The target is the mitochondrial import inner membrane translocase subunit TIM50 from Vitrella brassicaformis.

Target sequence: MEAGDRYSVSVRPGAEAILRWCTENGFETALYTAGVEGYAERVMRKLDPHRRYLPRRLYRDSCRRVVIGGGGPSEENASVFLKDLSRFRGCLKRVVLVDNSPLSFFINPDNGIPVADFLADHHNDAAKHSSYVDEFDSLRQLLLDLKPLADVRQELRERFNLMDNLVTKVVVGMSIASRL

Starting binder: MKKIVQYVYLENFDDDDLDLAKRIIKRLVSIYLSKRNLKAKYEIYYRRIRDENGKLYYQFEIIYYIL

A model of the two together, with the target as the first chain:
Amino acid sequence: MEAGDRYSVSVRPGAEAILRWCTENGFETALYTAGVEGYAERVMRKLDPHRRYLPRRLYRDSCRRVVIGGGGPSEENASVFLKDLSRFRGCLKRVVLVDNSPLSFFINPDNGIPVADFLADHHNDAAKHSSYVDEFDSLRQLLLDLKPLADVRQELRERFNLMDNLVTKVVVGMSIASRL
Amino acid sequence: MKKIVQYVYLENFDDDDLDLAKRIIKRLVSIYLSKRNLKAKYEIYYRRIRDENGKLYYQFEIIYYIL
């Protein structure tokens, strides 16, 4: 947001359908966002207004905040918000985090399922935007593959290797923030 | 040998989160050195600080000695 606090809210195509499918197929689903509650609730009024699919919701104040370097004119521009999956009860053997941001996986990289950034393709043609439907079909199949496993973390590590990818992508992002 | 000092502040951590905080900092140091292909010794210091509202945060000071 460059021109004030007001911004448009958009919902990724297929998000309601995948949440409904998860609920119907025995998955417990929750929202974990680095967004502030007010923004997140605007999105949720479109997606899940009655808390049918996302009854538990964690916002920015539930993230671990990391500030690198000295203070700047804006704390949000200097901050990285990390998601800590220990906030969900029980062990992490059967917990997955679906997220488009590499920083979301920083604390628990073996529990992550990466998805494409919804806005990352603004330079690409419209054919690449249609791939979001294919991505949700792939997500559904992956969730079905994970469902019978006692511990999802080895399978996710083998499929995505997010620890290694985190080192590459997260370091680039943090290099921009570090002036030392 | 070069000396570089980096400060990192951790918020939304409580007293029981010190081990998590240390792991995050060590991972950041490892990523920083690896990405830059640096051979360095380093020292990590921290303190707990409460702001004017009593909210806890950690201030980590990382001192790199680049060979």

All structures and binding changes described here came from a model's predictions of each variant's interface, not from measurements.

## Round 1: E11F

E11, on the binder's first strand, shared a backbone hydrogen bond and a salt bridge with target R65. The substitution E11F was predicted to bind more tightly and became the current lead. F11 kept the backbone bond and lay against target R65, V67 and P73, while binder Q6 gained contact with target I68. Covering this largely nonpolar patch probably outweighed the lost charge pair.

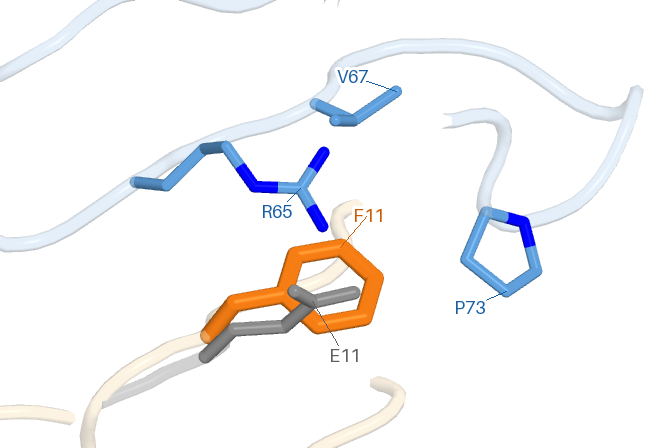
E11F beside target R65, V67 and P73, with the old side chain gray, the new one orange and target residues blue. Each close-up shows one of several predicted models, with close polar atoms joined by dashes; the description keeps to bonds found in a majority of the models.

## Round 2: I31F

I31, in the binder's first helix, rested on target F106 and L166. I31F left predicted affinity about the same and was not kept. The ring added target M163, V167 and V170, but wider contact alone brought no clear benefit.

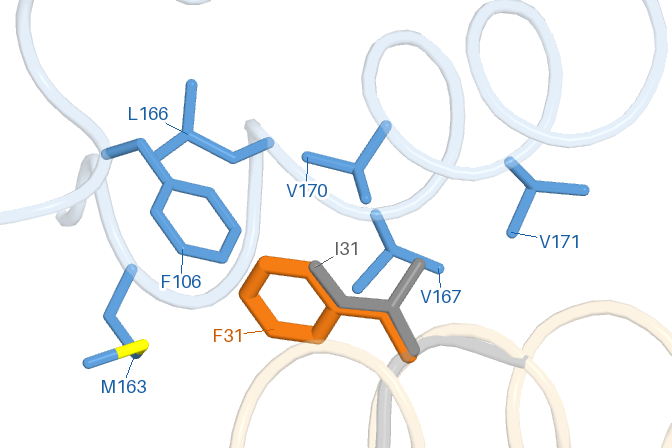
I31F near target F106, M163, L166, V167 and V170, with the old binder overlaid on the new pose.

## Round 3: F11R/F13G/D17N

Binder F11 covered target R65, V67 and P73, while in the following loop F13 leaned on target R64 and D17 formed a salt bridge with it. F11R/F13G/D17N was far less likely to bind, by the model, and was dropped. It could not be placed reliably on the target. Losing both rings and the acid, while adding a positive charge near target arginines, may explain this, though no single substitution could be blamed.

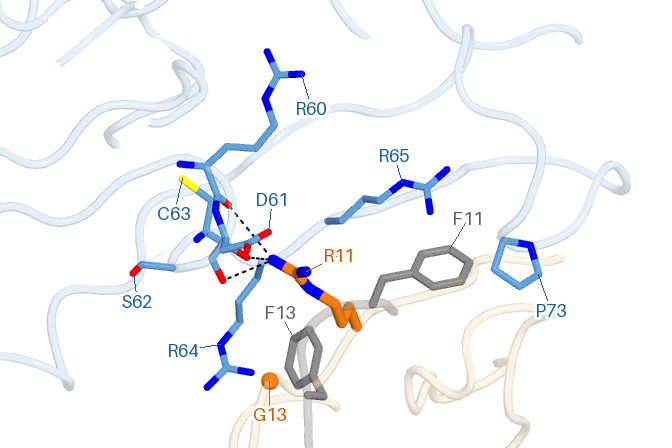
F11R and F13G with target R60 through R65 and P73.

## Round 4: S34R

Helix residue S34 had no consistent contact with the target. With S34R, expected affinity hardly moved, and the lead stood. The arginine only grazed target D164 and V167, apparently too loosely to matter.

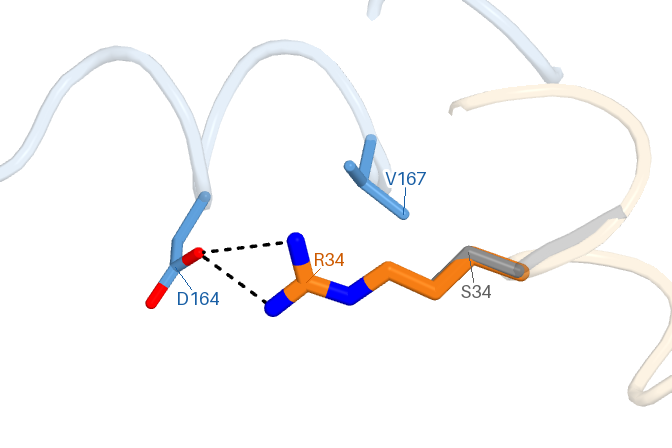
S34R near target D164 and V167, with the old binder overlaid on the new pose.

## Round 5: K35D

Its neighbor K35 also lacked a lasting target contact in the current lead. K35D was predicted to bind about as well and was set aside. D35 met target V171, and binder R27 gained a hydrogen bond to the target's M163 backbone. Tolerance of a charge reversal suggested that charge mattered little here.

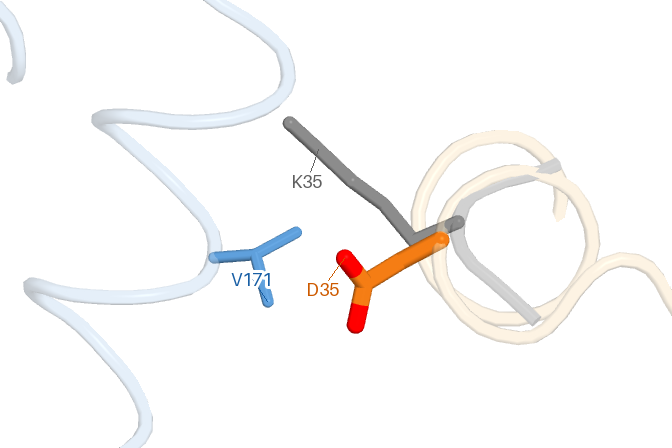
K35D beside target V171, with the old binder overlaid on the new pose.

## Round 6: I31F/S34R/K35S

Binder I31 touched target F106 and L166, whereas S34 and K35 made no persistent contacts. Together, I31F/S34R/K35S were expected to enhance affinity, and the variant became the current lead.

F31 nestled among target F106, M163, V167 and V170. R34 formed a salt bridge with target D164 and lay along V167, and S35 touched target V171. Elsewhere, binder N12 gained a hydrogen bond to the target's D61 backbone, and binder L28 reached target I68. Neither I31F nor S34R had helped alone, so the substitutions may have seated the helix cooperatively. K35S was never tested alone, leaving its share unknown.

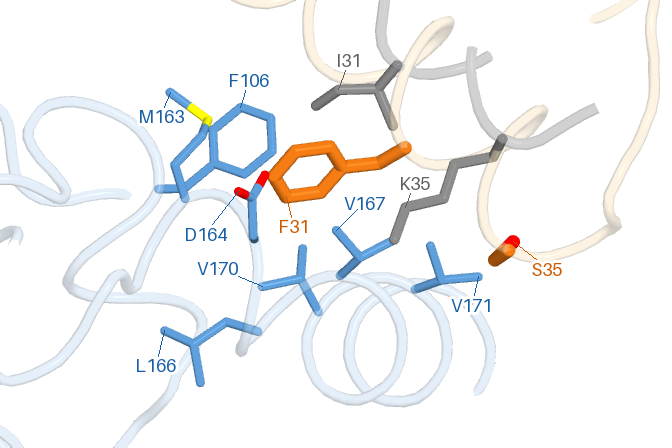
I31F and K35S with target F106, M163, D164, V167, V170 and V171.

## Round 7: F13Y

Binder F13 lay against target R64. F13Y, which added a hydroxyl to the ring, was predicted to bind more weakly and was not adopted. Y13 still met R64, so the contacts did not explain the decline.

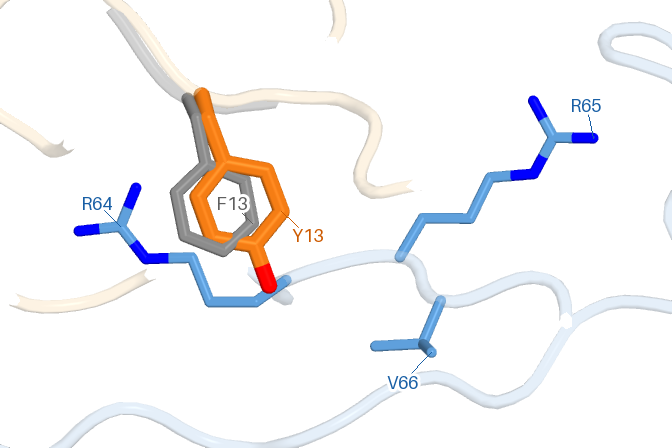
F13Y beside target R64, R65 and V66.

## Round 8: L10A/I24M/Y57N

Binder L10 contacted target V66, I24 sat against target F106 and I107, and Y57, on the binder's third strand, touched target P73. L10A/I24M/Y57N was expected to reduce affinity, leaving the lead unchanged. A10 merely brushed target R65, M24 traded I107 for V66, and N57 lost steady contact. Binder R27 picked up target P109. Thinner nonpolar coverage was a plausible cause, though the substitutions were not separated.

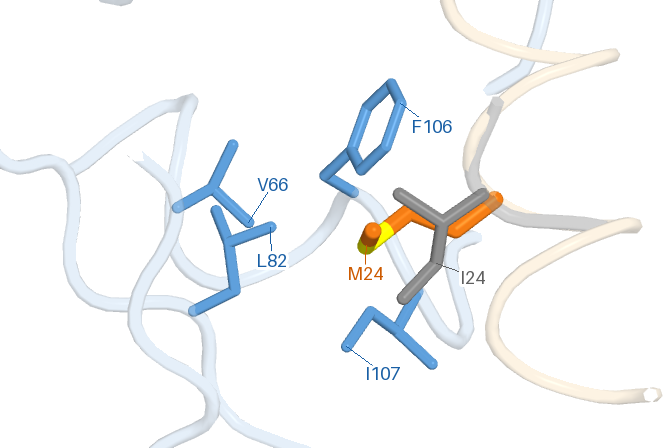
I24M among target V66, L82, F106 and I107.

## Round 9: V8T/L28V/S35A

Binder V8 touched target I68, L28 bridged target I68 and M174, and S35 met target V171. By the model, V8T/L28V/S35A was less likely to bind, and it was discarded. T8 and A35 kept their partners, but V28 lost both and only skimmed target F106 and I176. The shorter side chain at 28 may have left a gap, and a hydroxyl beside I68 may also have been unfavorable.

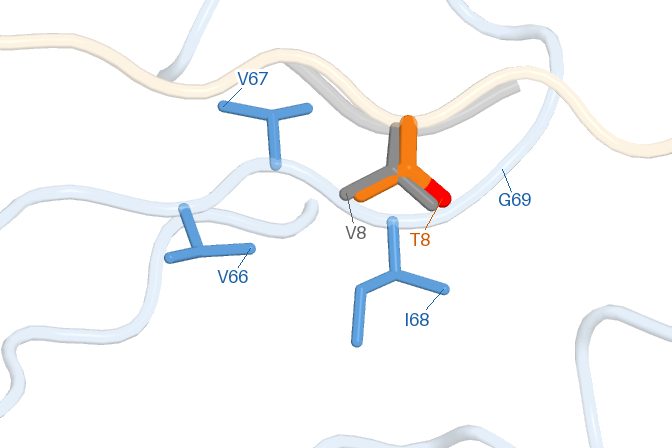
V8T beside target V66, V67, I68 and G69.

## Round 10: F13K

The current lead still had F13 against target R64. F13K was predicted to bind much more weakly and was rejected. K13 hydrogen-bonded to the target's D61 backbone but sat close to the like-charged target R87. Binder N12 lost its hydrogen bonds to target D61, C63 and R64, while binder R27 gained target P109. Repulsion and the missing ring probably unsettled the loop. With F13Y, this suggested a specific preference for phenylalanine.

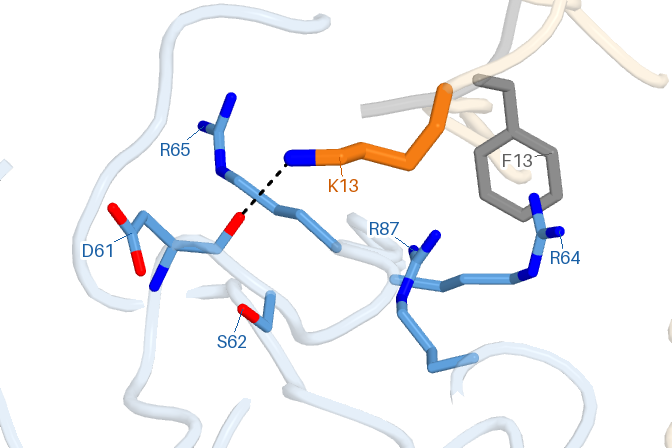
F13K with target D61, S62, R64, R65 and R87.

## Round 11: S35N

Binder S35 rested against target V171. S35N made no appreciable difference to predicted affinity, so serine stayed. N35 retained V171 and added a hydrogen bond to target T168, which perhaps only replaced bonds to water.

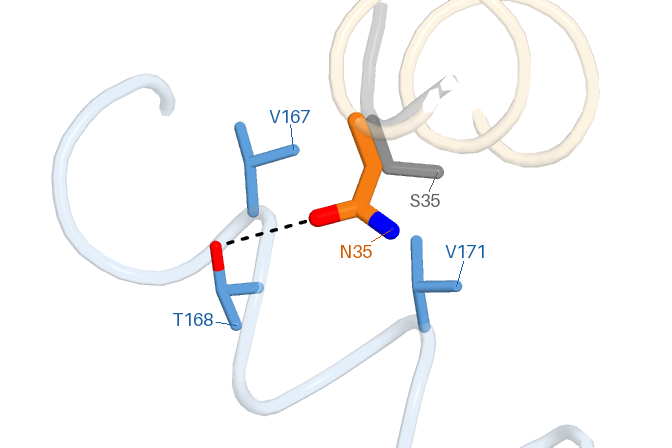
S35N near target V167, T168 and V171.

## Round 12: V8L/D17E/L20E

Binder V8 contacted target I68, D17 paired with target R64, and L20 lightly touched target R64, D84 and I107. V8L/D17E/L20E was expected to reduce affinity and was not carried forward. L8 and E17 preserved their contacts, but E20 made no steady ones. Binder N12 exchanged its bond to target D61 for one to R87, and binder L28 lost target I68. An acid near D84 or crowding around I68 could have contributed, but neither was isolated.

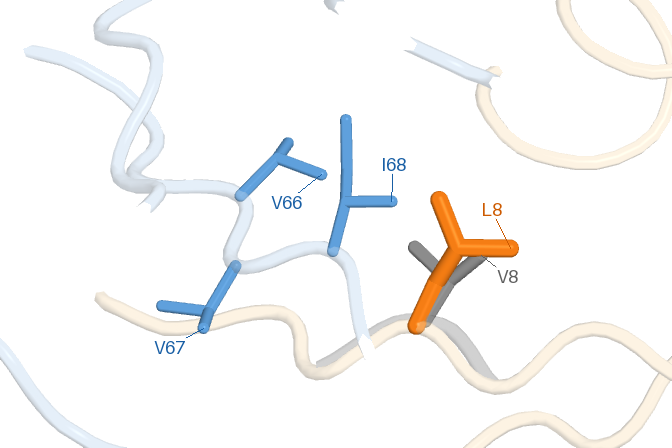
V8L beside target V66, V67 and I68.

## Round 13: R27W/F31L/S35W

Binder R27 hydrogen-bonded to the backbone of target F106 and I107 and lay against F106 and M163. F31 sat among target F106, M163, V167 and V170, and S35 touched target V171. The model judged R27W/F31L/S35W less likely to bind, and the lead held.

W27 kept the nonpolar contacts without the hydrogen bonds, and L31 lost M163. The salt bridge from binder R34 to target D164 disappeared, as did binder L28's contact with target I68. W35 reached target S175 and binder I24 reached target L82, but these additions apparently could not offset the lost anchors.

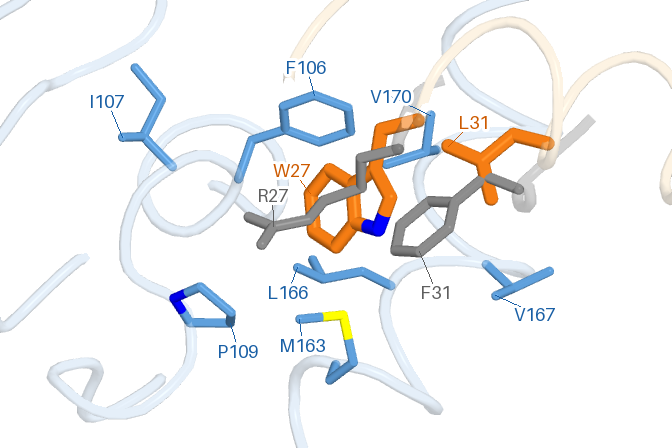
F31L and R27W with target F106, I107, P109, M163, V167 and V170.

## Round 14: F11L/N12Q/L28I

Binder F11 covered target R65, V67 and P73, N12 hydrogen-bonded to target D61, C63 and R64, and L28 touched target I68 and M174. F11L/N12Q/L28I was expected to reduce affinity sharply and was abandoned. The model found no trustworthy bound arrangement. Although each substitution was chemically mild, these sites may depend on exact length and shape; which mattered most remained unclear.

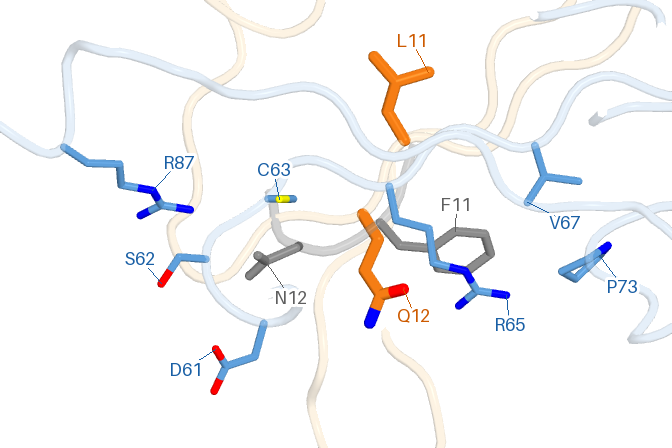
N12Q and F11L near target D61, C63, R65, V67 and P73, with the variant overlaid on the earlier design's pose.

## Round 15: V8W/Y32K/S35E

Binder V8 met target I68, while Y32 grazed target V171 and S35 rested on it. V8W/Y32K/S35E was predicted to bind more weakly and was not retained. W8 spread over target V66, V67, I68 and I176. K32 bonded to the target's I176 backbone and, like binder Y64, reached target L180, while E35 touched target V167, T168 and V171. Despite these additions, binder L28 lost I68, possibly displaced by the tryptophan.

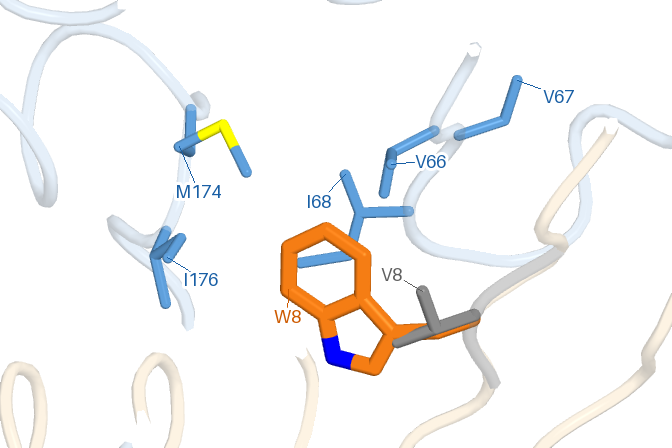
V8W among target V66, V67, I68, M174 and I176.

## What the predictions favored

The best design was the round 6 lead, carrying E11F/I31F/S34R/K35S. It had a confidently modelled interface and was predicted to bind far more tightly than the starting binder.

Final binder: MKKIVQYVYLFNFDDDDLDLAKRIIKRLVSFYLRSRNLKAKYEIYYRRIRDENGKLYYQFEIIYYIL

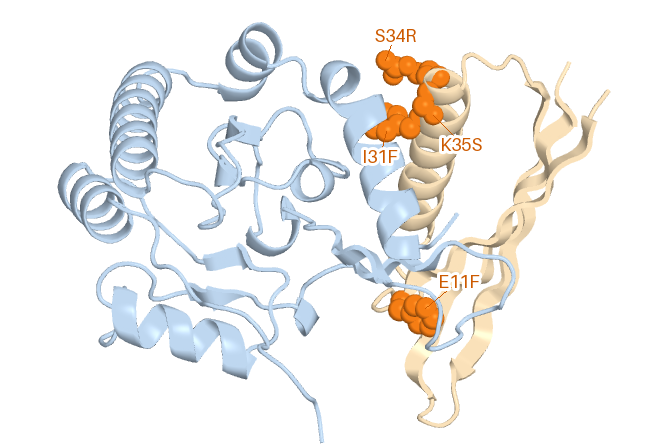
The final complex, with the target pale blue, the binder pale orange and side chains differing from the start as orange spheres.

The predictions favored a binder strand paired through the backbones of Y7, Y9 and F11 with target G69, V67 and R65. Phenylalanine at 11 beat glutamate over target V67 and P73. Binder V8 and L10 supplied nonpolar contact with target I68 and V66, and every variant replacing them fared worse, though always alongside other substitutions. In the loop, the preferred arrangement gathered N12's hydrogen bonds, F13's ring and D17's negative charge around target R64.

On the helix, the model favored nonpolar I24, L28 and F31 against the target surface formed by I68, F106, I107, M163, V167, V170 and M174. R27 bonded to the target backbone and R34 paired with target D164, although F31 and R34 helped only in combination with S35. Position 35 accepted either serine or asparagine beside target V171.

The clearest things to avoid were lysine at binder position 13, near target R87, and, less severely, tyrosine there. Combined substitutions also argued against shrinking the nonpolar anchors or stripping the hydrogen bonds from 27, and extra contacts alone did not reliably raise predicted affinity.